Fitting a minibinder to a greasy sheet on the flavin reductase RutF

This site offered a binder a patch of nonpolar side chains on beta strands, bordered by loops and charged residues. The chemical problem was to cover that patch while accommodating the polar groups around it. The target was RutF, a flavin reductase (DIM6/NTAB) family NADH-FMN oxidoreductase from Actinomycetes, and the binder had 94 residues. All structures were modeled, so every effect on binding is a prediction rather than a measurement.

Target sequence: MAHMAAPVSVITAARDGVGSGATVSALMSLSMTPEMLVVALDRTSATLEVIRNSRRFGVNILAVDQLDLAMHFASKVPEKFADLAWHLESGVPRLAGVSGWVRCTVERIQPGGDHVLVSGLVETAHHDPAQSPMTYHGRTFGTHAPR

Starting binder: SRFWELLGPPQRYRSRDKGIRKEGILRVRVRDRSGEEFIIESYVFKRDGQWYAALARLDAETGEALGGFSIPLPSKRAALRLAESLMEFALSLR

Here is the predicted structure of the unmutated complex.
Amino acid sequence: MAHMAAPVSVITAARDGVGSGATVSALMSLSMTPEMLVVALDRTSATLEVIRNSRRFGVNILAVDQLDLAMHFASKVPEKFADLAWHLESGVPRLAGVSGWVRCTVERIQPGGDHVLVSGLVETAHHDPAQSPMTYHGRTFGTHAPR
Amino acid sequence: SRFWELLGPPQRYRSRDKGIRKEGILRVRVRDRSGEEFIIESYVFKRDGQWYAALARLDAETGEALGGFSIPLPSKRAALRLAESLMEFALSLR
């Protein structure tokens, strides 16, 4: 486990068409039947507050060549969706060029200390087989072979 | 159960691996709606002076990691608290 690279994703949500997003690597599949995943978000995350209202979120699994996007959504810059290629898909922001896309309905939101745990039931999922996913391991971004 | 069946109570383990030294290990065996069995594991570890809390899904037969994540925390105590919360969250899905 400690040697396994985690996919780097941007969690997205929208309120009244205004997008919010946060870079995470704390994401894991929980179940395949039903399809369900869990993400951990900082309890002060603006995107978490949007998710509480929308009850839906997107998982944009970044491609290996999208480091700028990962850093952008990890930062505190305002207007994170300006000058980006994205669109609303059934009310949830989807970033262009990502390795994978998962749109979820919130199943459960639970505090866990300085993080909040959010489980999502998968509504739809797509992957781009031409893209290699970005992974995070020991503070290094890239593509890592599984053990 | 709504999402998965517990196949026993969570049990504590001690690390036997030569790699990252896991501490506070809890494991629970579960079966999902399709009948597939796997193990949910939580633990903490330290790497490069940084404590982490982790949640993982393991193959029930081989114990090999199928997926997981870790979260950096400022102290061992914070990491242990979060690891406990990760397991509690996973168990709430039964």

Each trial mutated the reference, meaning the best binder so far, and was compared with it. The starting binder was the first reference.

In trial 1, Arg47Gln + Ala56Tyr ranked lower. Both strand positions only grazed the target before and after, but the binder shifted, and its Trp4 left target Leu30 for Met32. The bulky tyrosine may have been hard to accommodate.

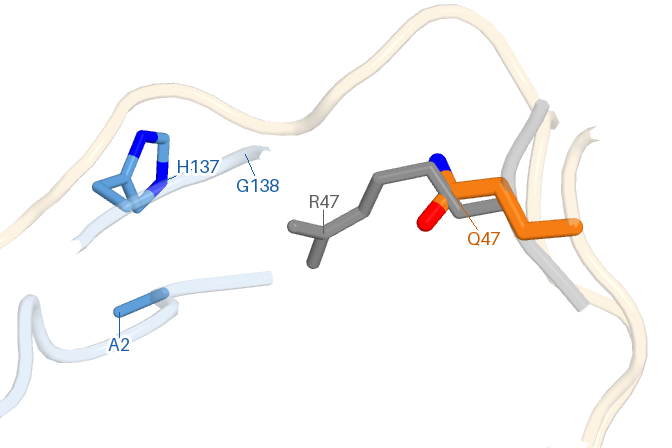
Arg47Gln is shown with the old side chain gray, the new one orange, and target Ala2, His137 and Gly138 blue. Dashes in these pictures mark polar contacts in a single prediction; the discussion ignores those that don't recur across predictions.

In trial 2, Gly19His + Ser92Lys was predicted to diminish binding sharply. Loop position 19 had no lasting contact either way. On the binder helix, Ser92 had hydrogen bonded to target Arg108, whereas lysine bonded to target Gln110 and the binder moved. Repulsion between lysine and arginine is a plausible cause.

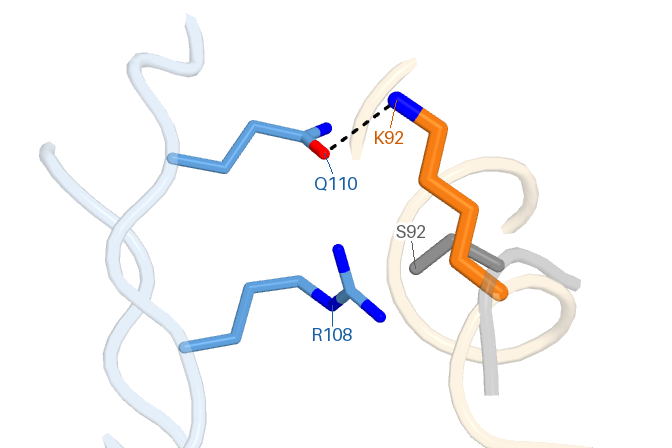
Ser92Lys is shown beside target Arg108 and Gln110.

Trial 3, Phe89Trp + Leu93Tyr, ranked far lower. Helix residue Phe89 had rested against target Val38, Arg108, Gln110, Leu117 and Ser119. Tryptophan reached target Leu30 but lost Arg108 and Ser119, while Tyr93 added hydrogen bonds to target Glu107 and Ser119. Two enlarged side chains may have fitted poorly between helix and sheet despite the new contacts.

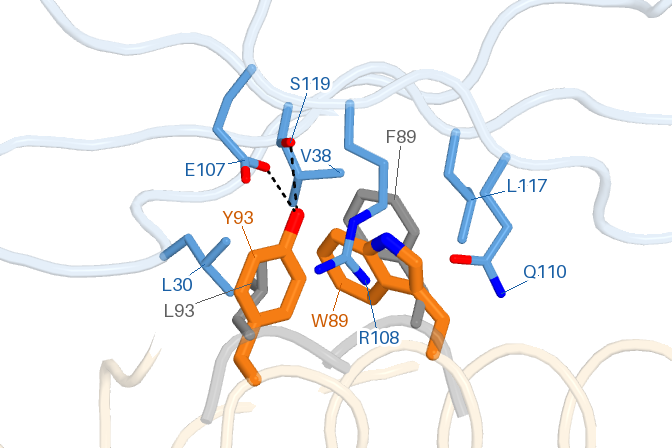
Phe89Trp + Leu93Tyr is shown with target Leu30, Val38, Glu107, Leu117 and Ser119.

In trial 4, Ser85Gln + Phe89Ser was expected to hurt. Helix position 85 still lay against target Gly112, but Ser89 only skimmed the surface the ring had covered, so lost nonpolar packing is the likelier explanation.

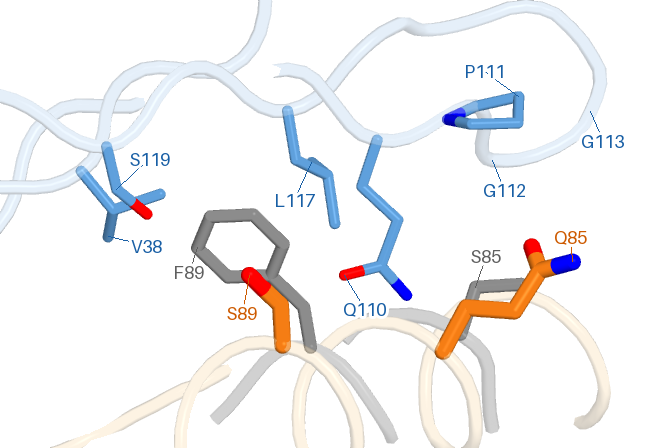
Ser85Gln + Phe89Ser is shown with target Val38, Gln110, Gly112 and Leu117.

Trial 5, Gly67Arg + Ser92Tyr, was predicted to be strongly deleterious. Strand residue Arg67 leaned on target Met28, and position 92 traded its hydrogen bond to target Arg108 for one to Glu107. Binder Arg33 also lost its backbone hydrogen bond to target Thr33, suggesting that the extra bulk disturbed the fit elsewhere.

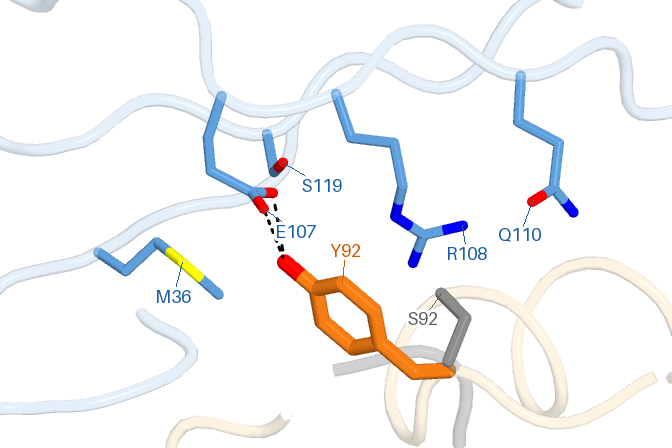
Ser92Tyr is shown near target Glu107 and Arg108.

In trial 6, Ala56Leu + Phe69Ala ranked far lower. Strand residue Phe69 had covered target Ala26, Leu27 and Met28, while Ala56 had only brushed that methionine. The variant could not be placed reliably, so blaming the missing ring rests on the old contacts alone.

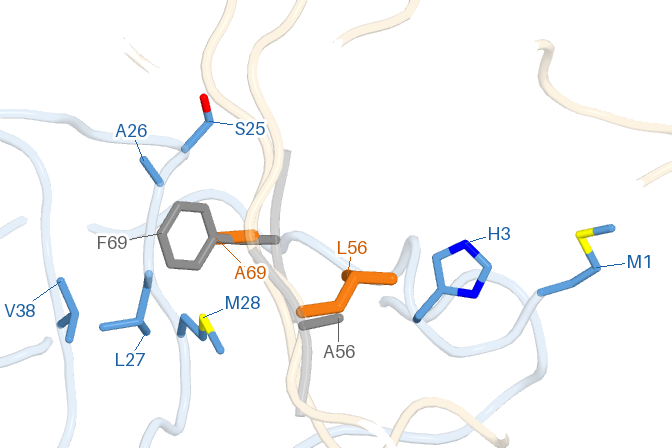
Ala56Leu + Phe69Ala is shown with target Ala26, Leu27 and Met28.

With Ile20Tyr + Ser92Glu in trial 7, predicted binding was essentially unchanged, and the reference stayed. Loop residue Tyr20 kept target Ala2 and added Met1. Glu92 lay against target Arg108 without the serine's hydrogen bond, a loss that its opposite charge may have offset.

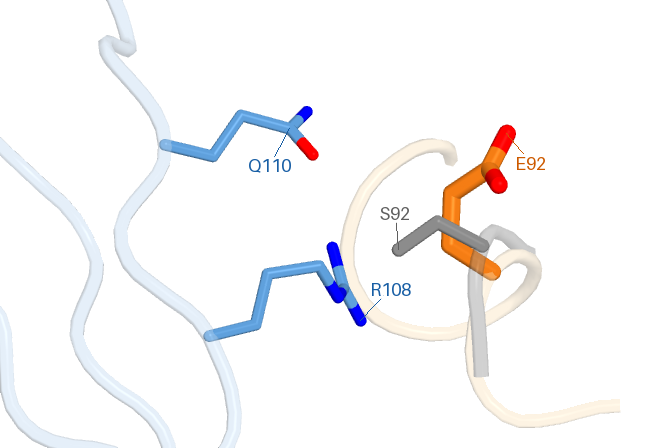
Ser92Glu is shown beside target Arg108 and Gln110.

Trial 8, Arg47Asn + Leu66Tyr, ranked lower. Position 47 remained at the margin near target Gly138, and strand position 66 had no consistent contact with either side chain. The contacts did not explain this result.

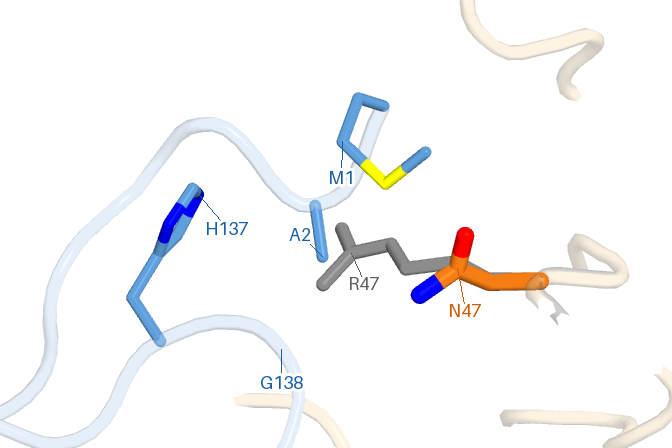
Arg47Asn is shown near target His137 and Gly138.

In trial 9, Trp4Phe + Ala65Leu was predicted to boost binding, and it became the reference. Both positions lay in loops. Phe4 kept the contact with target Leu30 using a smaller ring, and Leu65 met target Met4 where alanine had met Met1. Binder Phe3 gained target Leu121, and binder Ile40 reached target Leu30 as binder Leu93 left it. Better nonpolar fit seems likely, though neither mutation was tested alone.

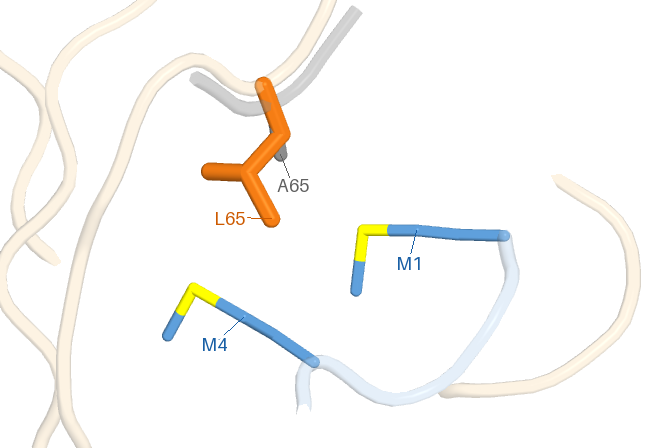
Ala65Leu is shown with target Met1 and Met4.

In trial 10, Arg47Asp + Phe89Tyr ranked far lower than this new reference. Tyr89 kept most of the ring's contacts and hydrogen bonded to target Ser119 and the backbone of Arg108. Binder Asp48 gained a salt bridge to target Arg139, but the recently added contacts of binder Phe3 and Ile40 disappeared. Burying a hydroxyl may have cost more than its bonds repaid.

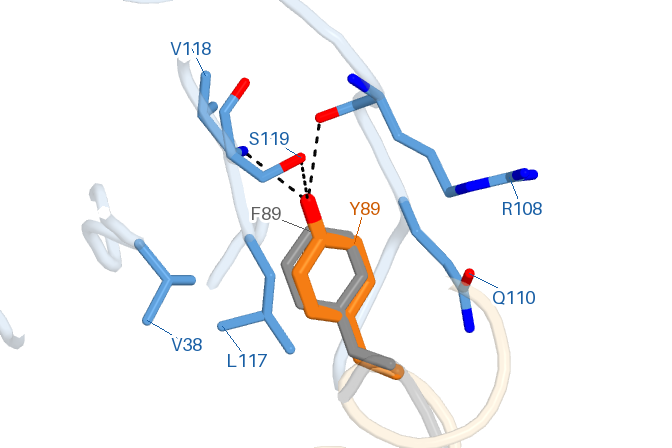
Phe89Tyr is shown with target Val38, Arg108, Leu117 and Ser119.

Trial 11, Ile71Gln + Leu73His, was expected to hurt badly. Strand residue Ile71 had packed against target Ala26 and His115. Glutamine kept both and hydrogen bonded to the histidine, while loop residue His73 hardly reached target Asp114. A polar amide may have been a poor substitute in a partly nonpolar spot.

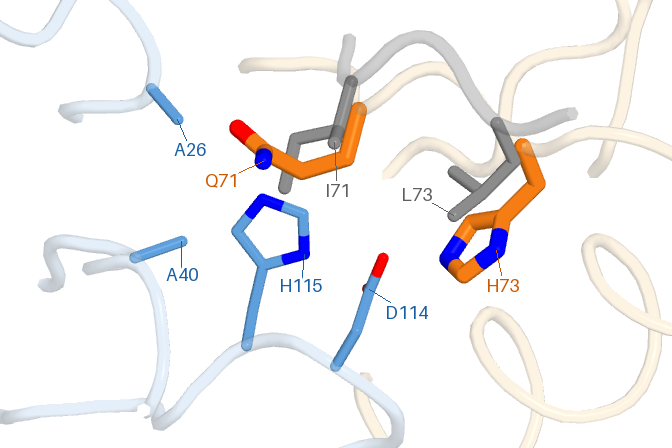
Ile71Gln + Leu73His is shown with target Ala26, Ala40, Asp114 and His115.

With Arg2Tyr + Phe69Trp in trial 12, predicted binding was greatly reduced. Arg2, near the binder's N-terminus, had formed a salt bridge with target Glu107, and tyrosine found no stable partner. Trp69 still covered target Ala26 to Met28 but exchanged Val38 for Ala40. Either the lost charge pair or the larger ring could have been responsible.

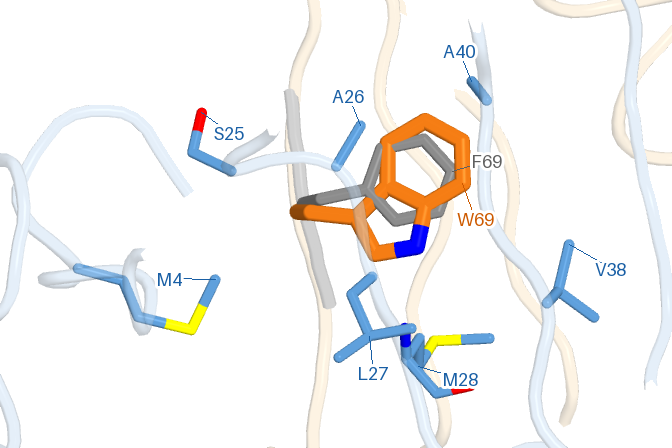
Phe69Trp is shown with target Ala26, Leu27, Met28, Val38 and Ala40.

Trial 13, Arg33Trp + Arg47Ser, was predicted to be neutral and was not kept. Loop residue Trp33 preserved the packing against target Thr33 and Pro34 and the backbone hydrogen bond, which needs no particular side chain. Ser47 gained a hydrogen bond to target His3, while binder Ser92 lost its backbone bond to target Arg108.

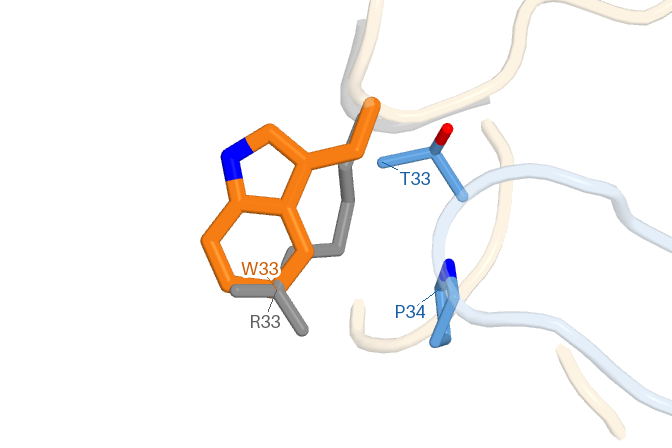
Arg33Trp is shown beside target Thr33 and Pro34.

In trial 14, Phe69Thr + Leu82Gln ranked far lower. Thr69 hydrogen bonded to the backbone of target Leu27 but no longer reached Val38. On the helix, Gln82 only grazed target Gly112, where leucine had packed. Both mutations gave up nonpolar contact, which probably outweighed the new bond.

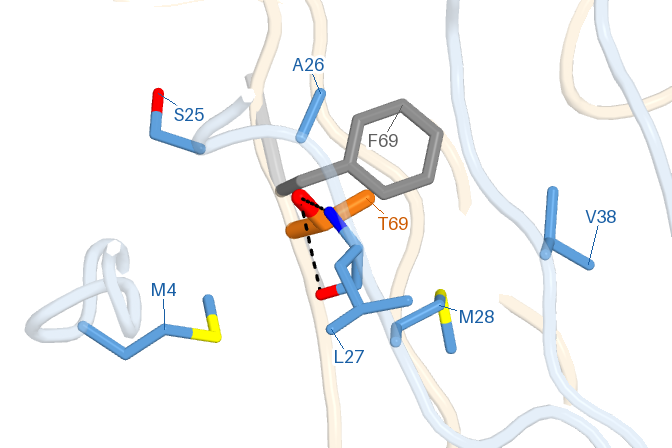
Phe69Thr is shown with target Ala26, Leu27, Met28 and Val38.

Trial 15, Arg57His + Phe89His, was predicted to diminish binding greatly. Strand position 57 went from glancing contacts to touching target Met28 and bonding to the backbone of Ser29. His89 hydrogen bonded to target Gln110 and Ser119 but lost Val38, and binder Phe4 and Ile40 both left target Leu30. Again, polar bonds apparently failed to replace packing.

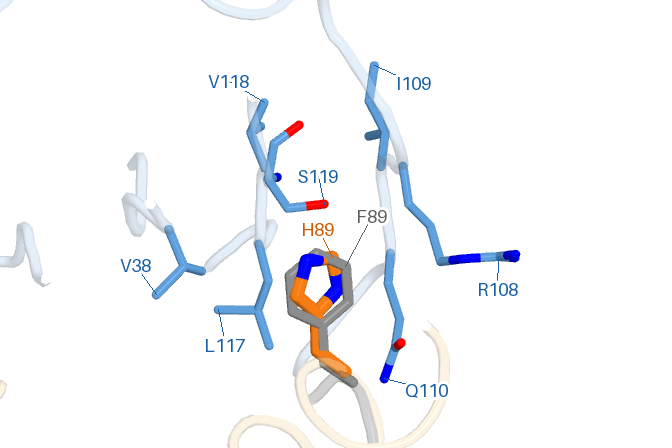
Phe89His is shown with target Val38, Gln110 and Ser119.

In trial 16, Phe38Tyr + Phe89Asp was predicted to be strongly deleterious. Binder strand residue Tyr38 gained a hydrogen bond to the backbone of target Leu30, but Asp89 retained only target Gln110 and Leu117 from the ring's partners. Stripping water from a carboxylate on this greasy surface was probably costly.

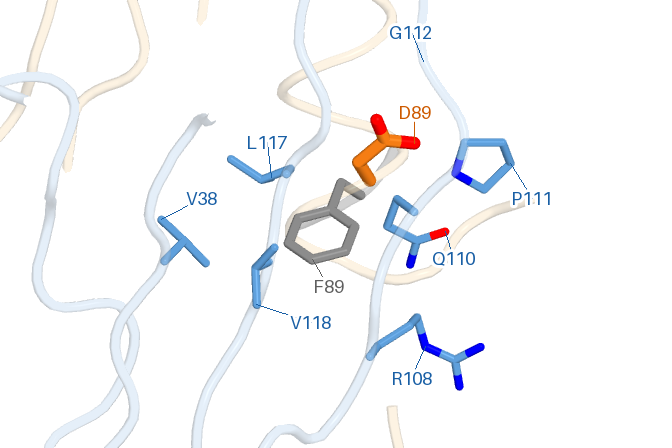
Phe89Asp is shown with target Val38, Gln110 and Leu117.

Trial 17, Arg57Leu + Gly67Met, ranked lower. Leu57 stayed marginal, while Met67 packed against target Met28 and Ser29, which glycine had left largely uncovered. As in the Arg67 variant, binder Arg33 lost its backbone bond to target Thr33, hinting that a long side chain here acted as a wedge.

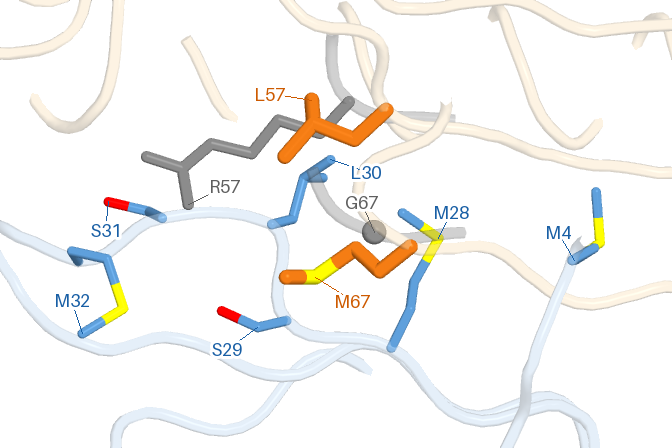
Arg57Leu + Gly67Met is shown with target Met28, Ser29 and Leu30.

With Gly67Ala + Leu73Gln in trial 18, predicted binding was improved, and both mutations were kept. Ala67 set a methyl group against target Met28 while the bond to target Thr33 survived. Gln73 hydrogen bonded to target Asp114, where leucine had lacked a steady partner. Either or both could explain the gain, which came despite binder Ser92 losing its backbone bond to target Arg108.

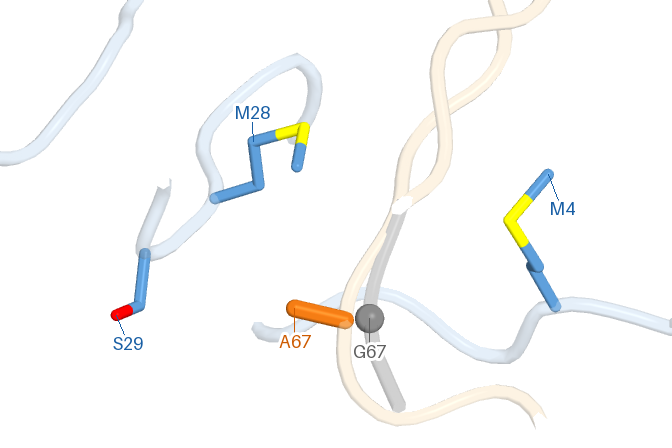
Gly67Ala is shown with target Met4, Met28 and Ser29.

The best design overall thus carried Trp4Phe + Ala65Leu + Gly67Ala + Leu73Gln. It ranked far higher than the start, and its interface was modeled with confidence.

Final binder: SRFFELLGPPQRYRSRDKGIRKEGILRVRVRDRSGEEFIIESYVFKRDGQWYAALARLDAETGELLAGFSIPQPSKRAALRLAESLMEFALSLR

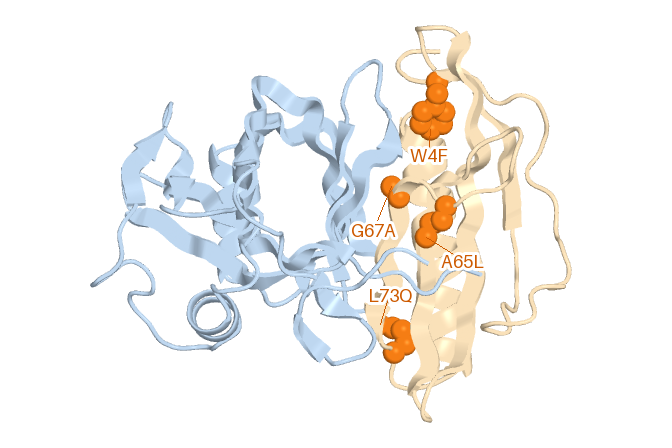
The final complex is shown with the target pale blue, the binder pale orange, and side chains that differ from the start as orange spheres.

The predictions favored an interface built on two binder phenylalanines: Phe69 over target Ala26 to Met28, and Phe89 over target Val38 and Leu117 to Ser119. Every variant replacing either ranked lower, although each also carried a second mutation. Around them, the favored binder had nonpolar side chains at positions 3, 4, 40, 65, 71, 82, 86 and 93, and a small alanine at 67 against target Met28.

Polar contacts were favored mainly at the rim, with binder Arg2, Gln73 and Ser92 meeting target Glu107, Asp114 and Arg108 respectively, and the backbone of binder position 33 pairing with target Thr33. The predictions argued against resizing the two central rings or making them polar, against long side chains at 67, and against lysine or tyrosine at 92. Extra hydrogen bonds were generally a poor trade when they came at the expense of nonpolar packing.